We began with a 91-residue minibinder against the major mite allergen Der p 23-like isoform X1 of Daphnia pulicaria, possibly just one domain of that protein. Every structure and binding effect you will meet here is a computed best guess, and none was measured.

The target: MKLPVRITPVSTVSPTPTPTSTTTTTQSPGTFICPSEFGFFPTGIPCDDDFWRCSNGLSYLMSCPPTTIWYQDQTICDYPYNVPGCA

The starting design: SPMLEKEADKIVAKAKGLSSSRAIIKVVKESVAKVAPGSDEEIEEMIRYIAQRMMKEKSIRKFFPGIDSEEDMVQMLAPAVFAYIDKLRAQ

Modelled complex:
């Protein structure tokens, strides 16, 4: 007896290859209003590894790579021993 | 883009002769600005290629402790590059 042969298309949600994306950009949260169309701004937390990037008037929360923090005066991520008050 | 890739190769070659992370970042931002890519997407493409090549050069990586991936290097370079270019545009 041939039984009913059903090919069910199972499956398929590919298991999301979950990128461990540390999000390199996030949605603008709506609480930071860009002072300029372009620029880089601190979060207000001292020695923070996050900073705001403004582009076309929209804000994006960005993070420095591991081991570094935002240095506003130089507009770079730098090691804490190079950032006054953070070592 | 093959043209941006060639320019990035030149920039990394200059960076190999430098002796600090700040000097390397300075040359990168100034050199990308001189190439004057026409769009932010092209600037990001250059940064990514530069970071890819820098991660392959031990003579450069030794000045970037804790930067262990191409993406970390991108995040190290990008603010300096865009801030410098934005500063030039404002003048």
């Amino acid at each position: 007896m041939k039984l009913p042969v059903r090919i069910t298309p199972v499956s398929t949600v590919s298991p999301t290859p979950t990128p461990t994306s540390t999000t390199t950009t996030t949605q603008s949260p709506g609480t930071f209003i860009c002072p300029s169309e372009f620029g880089f701004f601190p979060t207000g937390i001292p020695c923070d590894d996050d900073f705001w990037r403004c582009s076309n008037g929209l804000s994006y929360l960005m993070s420095c790579p591991p081991t570094t923090i935002w240095y506003q005066d130089q507009t770079i991520c730098d090691y804490p021993y190079n950032v006054p008050g953070c070592a | 883009s093959p043209m941006l890739e060639k320019e990035a190769d030149k920039i990394v070659a200059k960076a190999k002769g430098l002796s600090s992370s700040r000097a390397i970042i300075k040359v990168v931002k100034e050199s990308v600005a001189k190439v004057a890519p026409g769009s932010d997407e092209e600037i990001e493409e250059m940064i990514r290629y530069i970071a890819q090549r820098m991660m392959k050069e031990k003579s450069i990586r030794k000045f970037f402790p804790g930067i262990d991936s191409e993406e970390d290097m991108v995040q190290m370079l990008a603010p300096a590059v865009f801030a410098y270019i934005d500063k030039l545009r404002a003048q």

Most of the interface came from the binder's fifth helix. Its Asp72, Gln75 and Met76, with Ile67 from a loop, gathered around target Pro65, and Met76 also reached target Thr68, Cys77 and Tyr79. Further along, binder Pro79, Phe82, Ala83 and Asp86 covered an aromatic patch formed by target Phe38, Phe40, Phe51 and Trp70. From the second helix, binder Arg22 made a salt bridge to target Asp78, while the binder's own Pro65 lay against target Tyr79 and hydrogen-bonded to it through the backbone. All mutations were in the binder.

## Candidate 1

Once glutamine 75 went to isoleucine and alanine 80 to histidine, binding was expected to fall far below that of the starting design. Gln75 had rested on target Pro65, and Ala80 had grazed target Thr75 and Ile76. The candidate could not be placed reliably, so crowding by the larger histidine was only a guess.

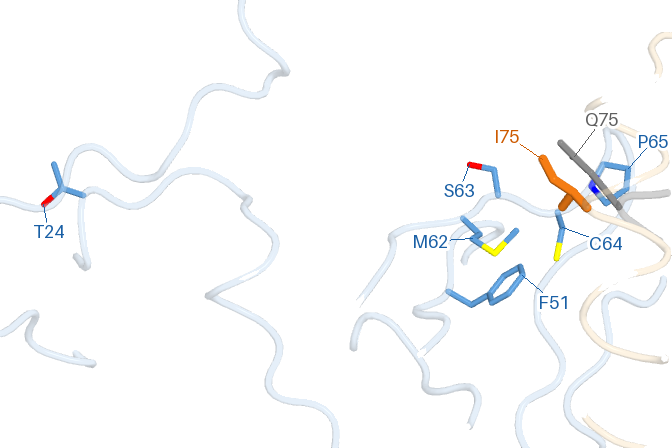
Glutamine 75 to isoleucine, with the old side chain in gray, the new in orange, and target residues including Ser63 and Pro65 in blue. The close-ups each come from a single predicted structure, whose polar contacts are dashed; the discussion ignores those that don't recur across predictions.

## Candidate 2

Changing alanine 80 to methionine and alanine 83 to lysine gave a variant predicted to bind far less strongly than the start. Ala83 had nestled against target Phe40 and Thr75. Long side chains may not have fitted beneath the helix, but no trustworthy complex emerged to show it.

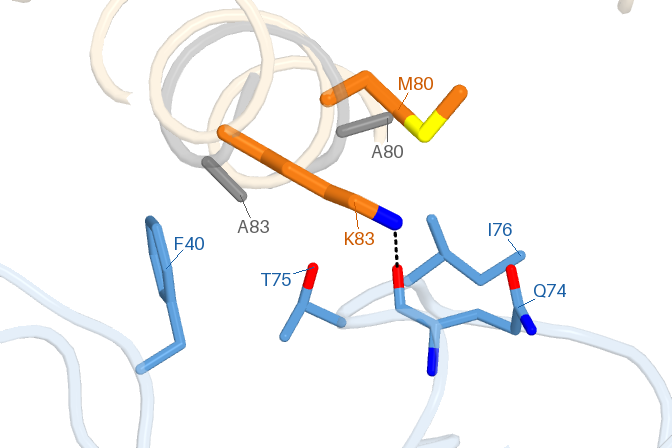
Alanine 83 to lysine and alanine 80 to methionine, near target Phe40, Thr75 and Ile76.

## Candidate 3

The predicted outcome of methionine 76 to tyrosine was a loss of binding. The tyrosine still met target Pro65 and Thr68 but gave up Cys77 and Tyr79. A flexible methionine probably followed this surface better than a rigid ring could.

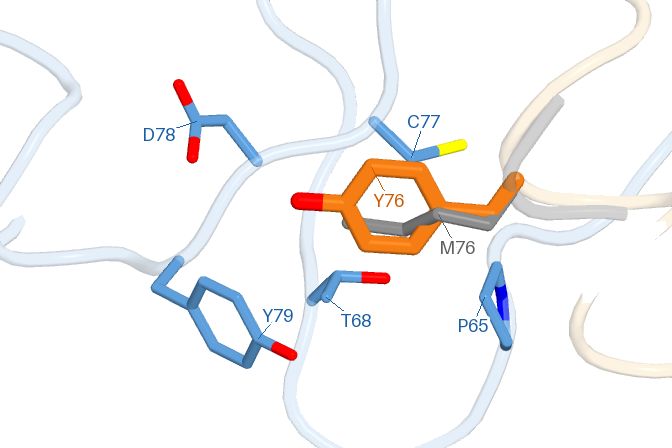
Methionine 76 to tyrosine, among target Pro65, Thr68, Cys77 and Tyr79.

## Candidate 4

Together, glycine 66 to leucine, glutamate 71 to glutamine and proline 79 to tyrosine sharply diminished the modelled affinity. Gly66 had skimmed target Pro66 and Thr67, Glu71 had no lasting contact, and Pro79 had sat against target Phe51 and Trp70. Bulk at 79 or lost loop flexibility at 66 might have been responsible, though the new binding geometry was uncertain.

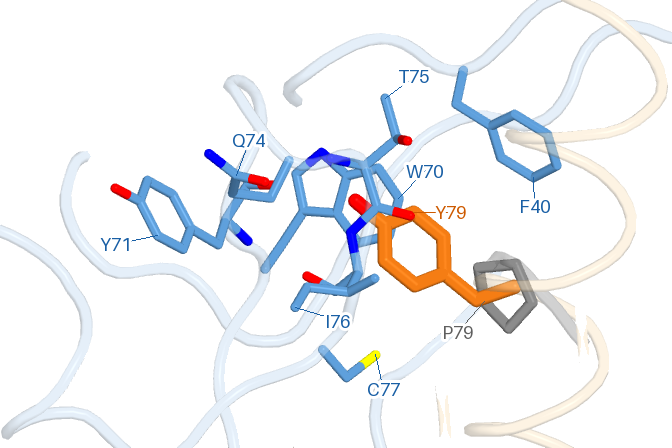
Proline 79 to tyrosine, overlaid on the earlier design's pose near target Phe40 and Trp70.

## Candidate 5

With methionine 3 to phenylalanine and glutamine 75 to lysine, the binder was predicted to grip better, and this became the best design so far. Position 3 made no steady contact in either form. Lys75 leaned on target Pro65 as the glutamine had, and binder Met76 actually let go of target Tyr79, so the contacts did not explain the gain.

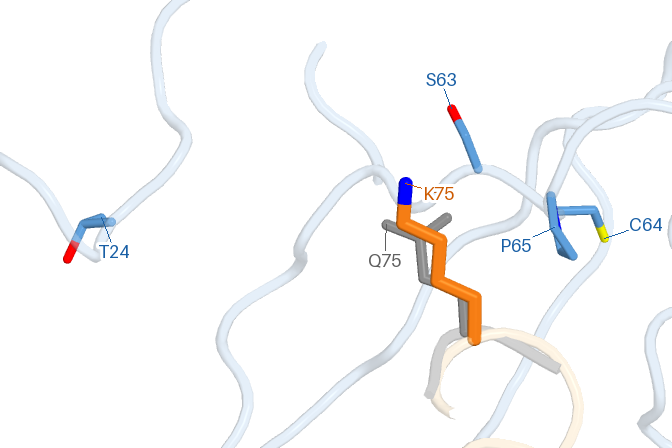
Glutamine 75 to lysine, beside target Ser63, Cys64 and Pro65.

## Candidate 6

Once phenylalanine 64 went to isoleucine and alanine 83 to methionine, expected binding dropped far below the best design so far. Phe64 had only brushed target Tyr79, whereas Ala83 had fitted against target Phe40 and Thr75. Enlarging 83 was again a suspect, but there was no dependable structure to inspect.

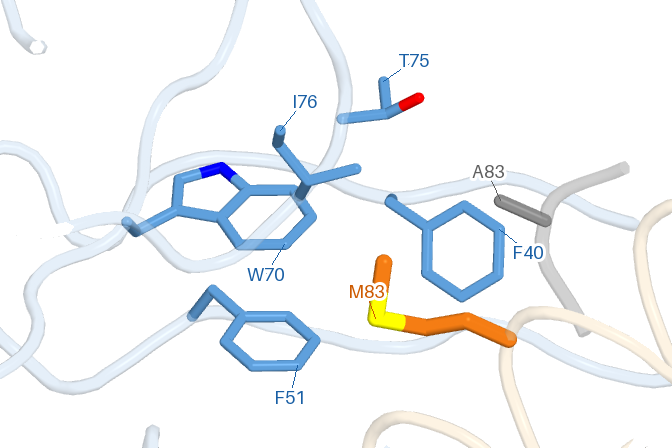
Alanine 83 to methionine, near target Phe40, Trp70 and Thr75.

## Candidate 7

The serine 21 to methionine variant seemed, as modelled, to bind more strongly, and it was carried forward. Serine had scarcely reached target Asp78, Tyr79 and Asn82. Methionine settled against Asp78 and Tyr79, suggesting that a longer, nonpolar side chain covered surface the serine had left open. Binder Arg22 also gained contact with target Ile76, although binder Pro65 lost a backbone hydrogen bond to target Thr67.

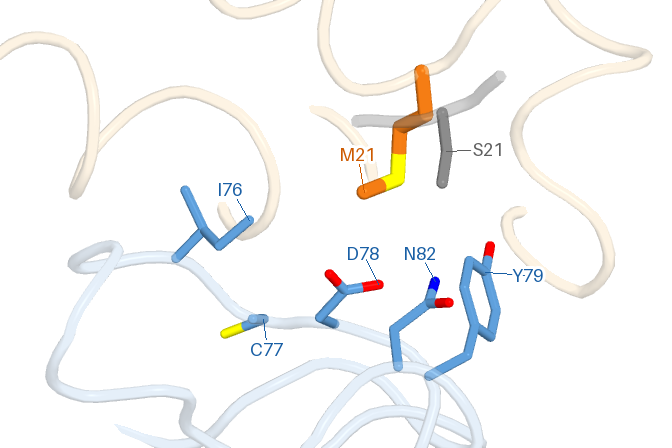
Serine 21 to methionine, beside target Asp78, Tyr79 and Asn82.

## Candidate 8

The computed outcome of leucine 18 to glutamate with lysine 29 to arginine was a gain in binding, and both were kept. Neither original residue had engaged the target steadily, nor did Glu18. Arg29, however, hydrogen-bonded to target Thr75, making its far-reaching guanidinium group the likelier contributor. Meanwhile, binder Arg22 gained a hydrogen bond to the backbone of target Asn82, and binder Ala80 lost its backbone bond with target Thr75.

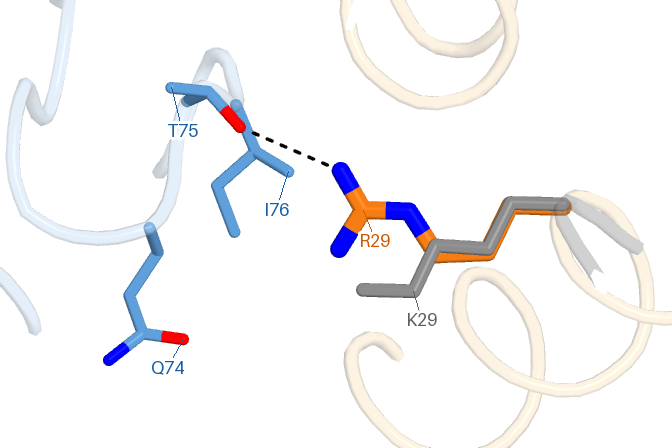
Lysine 29 to arginine, near target Gln74, Thr75 and Ile76.

## Candidate 9

Arginine 22 to glutamine, alanine 78 to valine and aspartate 86 to glutamate jointly enhanced the predicted affinity, giving a new best design so far. Position 22 traded its salt bridge with target Asp78 for a hydrogen bond and shed its other contacts, while Val78 just grazed target Arg53. Glu86 stayed against target Phe38 and added a salt bridge to Arg53. Its extra methylene may have helped, though none of these mutations was tested alone.

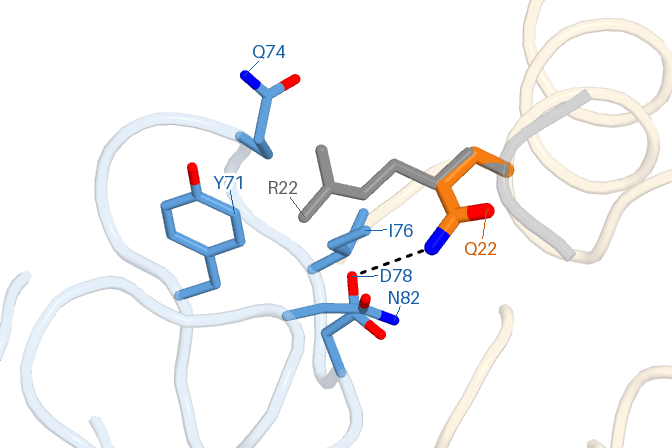
Arginine 22 to glutamine, near target Ile76, Asp78 and Asn82.

## Candidate 10

With methionine 21 to arginine, methionine 76 to leucine and alanine 90 to serine, the predicted grip was far worse. Arg21 gained a salt bridge to target Asp78 and a hydrogen bond to the backbone of Cys77, but binder Gln22 lost its bond to that aspartate. Leu76 met target Ile76 in place of Pro65, Thr68 and Cys77, and position 90 stayed out of contact. The new polar contacts apparently could not repay those losses.

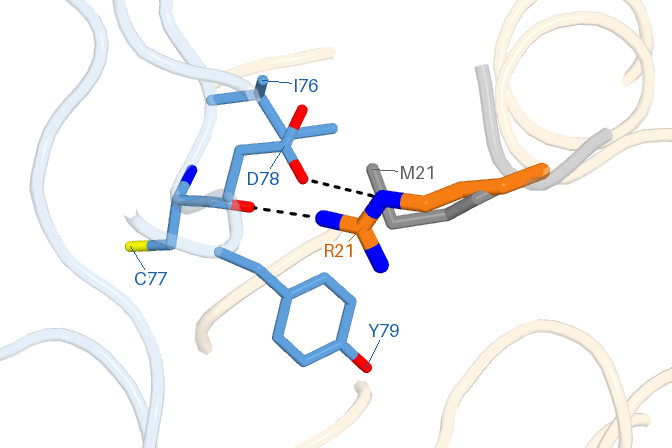
Methionine 21 to arginine, beside target Cys77, Asp78 and Tyr79.

## Candidate 11

Once methionine 21 went to lysine, aspartate 72 to tryptophan and alanine 83 to tyrosine, binding was expected to decrease greatly. Lys21 paired with target Asp78, Trp72 spread from target Pro65 onto Pro66, and Tyr83 kept the alanine's partners. But binder Gln22 and Arg29 lost their hydrogen bonds to the target, hinting that the added bulk or charge had unsettled the second helix.

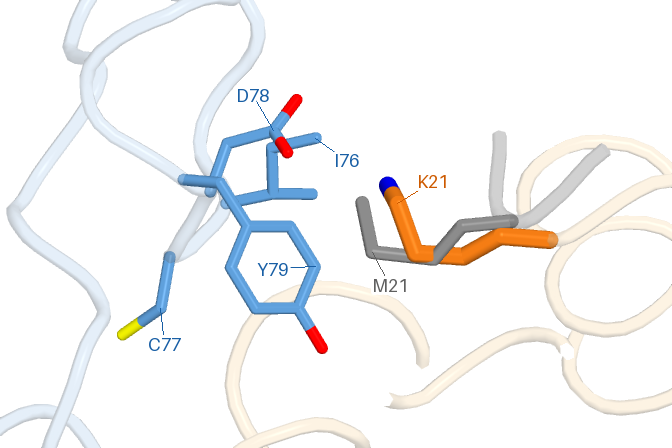
Methionine 21 to lysine, beside target Asp78 and Tyr79.

## Candidate 12

The proline 79 to valine variant was predicted to bind far less strongly. Proline had by now been touching target Phe40 as well as Phe51 and Trp70, and valine lost Phe40. The effect spread: binder Phe82 left target Phe40 and Arg53, and binder Ala83 left target Thr75. Proline's compact ring probably both suited the aromatic patch and positioned the next helical turn.

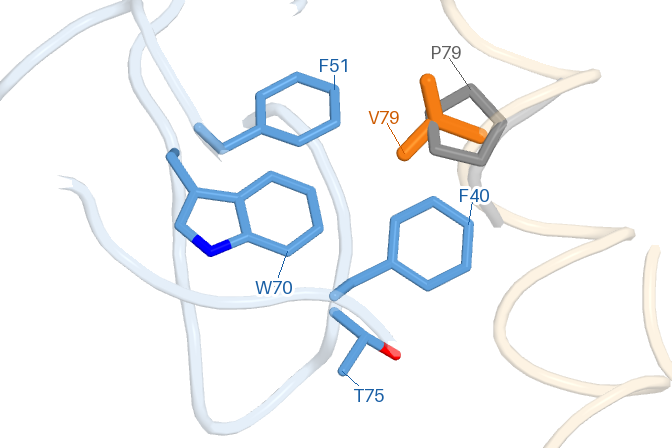
Proline 79 to valine, with the old binder overlaid on the new pose, near target Phe40, Phe51 and Trp70.

## Candidate 13

The modelled outcome of phenylalanine 82 to tyrosine was weaker binding. Either ring lay against target Phe40 and Arg53, so the contacts offered no explanation. Perhaps the added hydroxyl gave up water without finding a partner.

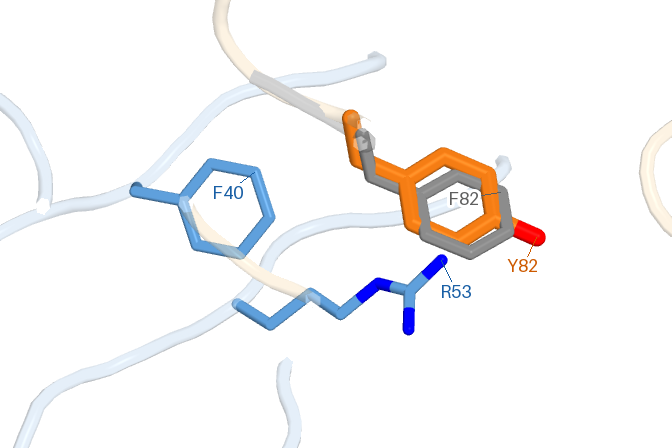
Phenylalanine 82 to tyrosine, beside target Phe40 and Arg53.

## Candidate 14

Glutamate 71 to arginine with alanine 90 to isoleucine left predicted affinity about the same, and the pair was not kept. Neither position held a steady target contact before or after, which may be why even a charge reversal mattered little.

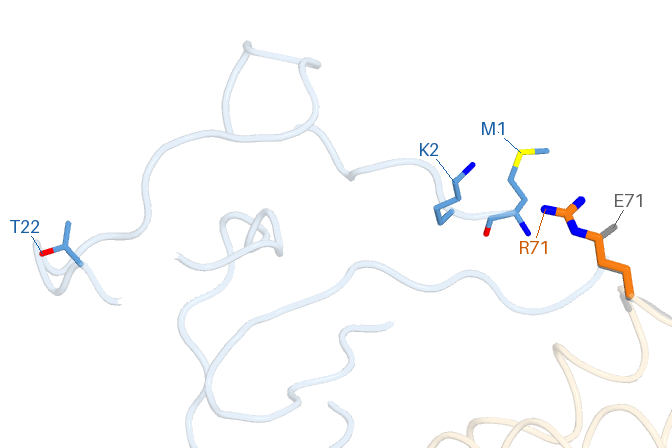
Glutamate 71 to arginine, with target Met1, Lys2 and Thr22.

## Candidate 15

With lysine 75 to tyrosine and glutamate 86 back to aspartate, the computed grip was much worse. Tyr75 still met target Pro65. Asp86 kept the salt bridge to target Arg53 but shifted from Phe38 to Phe40. These modest differences did not account for so large a drop, and the bridge alone was evidently no guarantee.

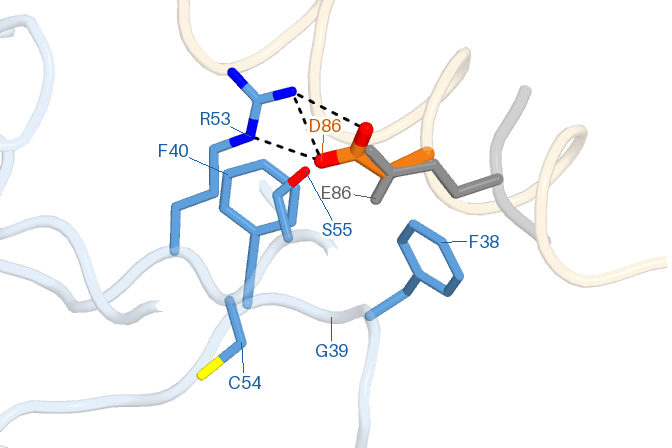
Glutamate 86 to aspartate, near target Phe38, Phe40 and Arg53.

## Candidate 16

Once isoleucine 67 went to tyrosine and aspartate 72 to glutamate, expected binding fell steeply. Both stayed on target Pro65, and Tyr67 added a hydrogen bond to target Thr68. Although other contacts also appeared, binder Met76 lost target Pro65, binder Met21 lost target Asp78, and binder Arg29 lost target Thr75. The larger side chains may have nudged the binder into a poorer fit.

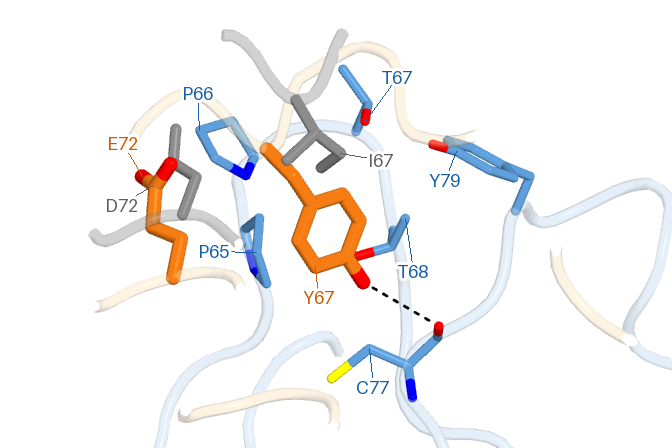
Isoleucine 67 to tyrosine and aspartate 72 to glutamate, around target Pro65 and Thr68.

## Candidate 17

A variant with valine 78 to tryptophan, glutamate 86 to tryptophan and alanine 90 to valine was predicted to bind about as strongly as the best design so far, and did not replace it. Trp78 covered target Phe40 and Arg53, Trp86 lay along target Phe38, Gly39 and Phe40, and Val90 remained unengaged. The added aromatic surface may have offset the loss of both the Glu86 salt bridge and binder Phe82's contact with target Arg53.

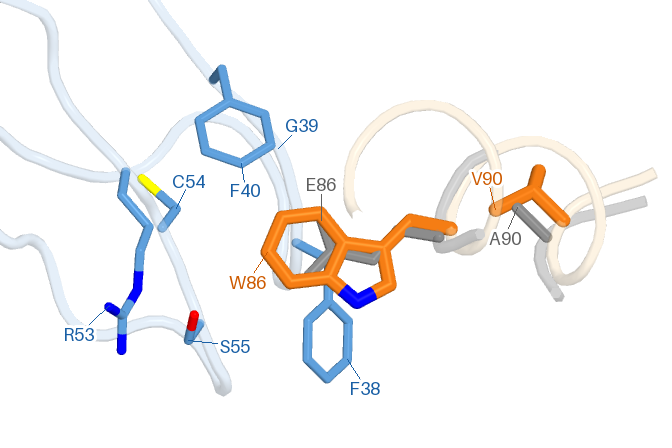
Glutamate 86 to tryptophan and alanine 90 to valine, with target Phe38, Phe40 and Arg53.

## Candidate 18

The predicted outcome of lysine 75 to arginine, phenylalanine 82 to methionine and alanine 83 to arginine was a large loss of binding. Positions 75 and 83 kept their partners, but Met82 held target Phe40 without Arg53. Across the interface, binder Met21 and Gln22 released target Asp78, and binder Arg29 released the backbone of target Gln74. Bulk at 83 may again have disturbed the second helix.

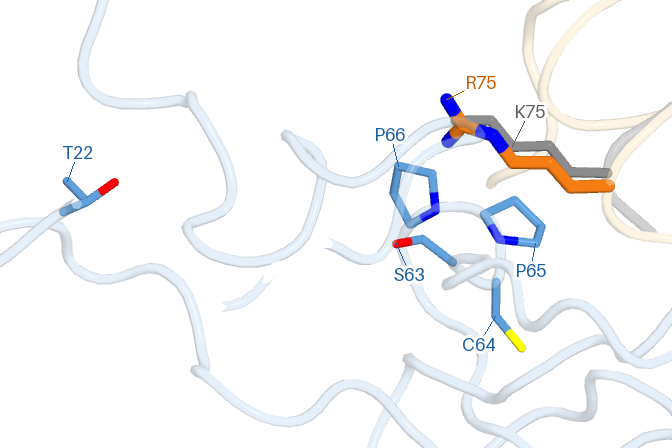
Lysine 75 to arginine, beside target Cys64, Pro65 and Pro66.

## The final design

The best overall was candidate 9, predicted to bind far better than the start. It carried Phe3, Glu18, Met21, Gln22, Arg29, Lys75, Val78 and Glu86, and its interface was modelled with confidence.

Its sequence: SPFLEKEADKIVAKAKGESSMQAIIKVVRESVAKVAPGSDEEIEEMIRYIAQRMMKEKSIRKFFPGIDSEEDMVKMLVPAVFAYIEKLRAQ

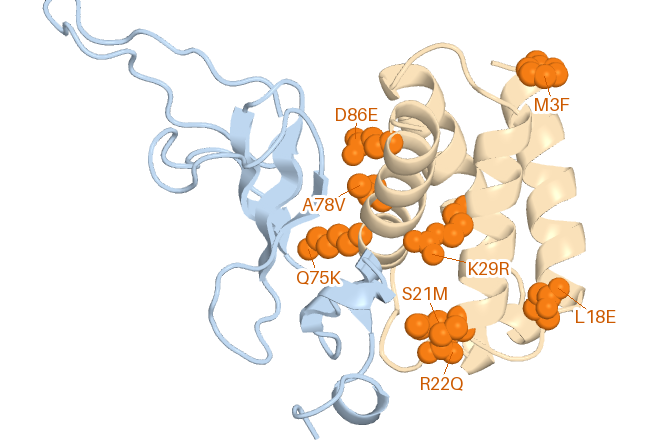
The final complex, with the target in pale blue, the binder in pale orange and the side chains that differ from the start as orange spheres.

So what did this target want? Over its aromatic patch, the predictions favored proline at binder position 79 and phenylalanine at 82. Between target Pro65 and Cys77, they favored a flexible methionine at 76, and against target Asp78 and Tyr79, another methionine at 21. Each of those preferences was supported by a single mutation.

The rest came from combined mutations and was less certain. The predictions favored binder Gln22 and Arg29 as hydrogen-bond donors to target Asp78 and Thr75, and binder Ile67, Asp72 and Lys75 around target Pro65. At binder position 86 they favored a glutamate reaching target Arg53, though tryptophans at 78 and 86 together were tolerated. They argued against a positive charge at 21 and against enlarging Ala80 or Ala83. Above all, they warned against adding a contact in one place at the expense of the fit that let both helices reach the target.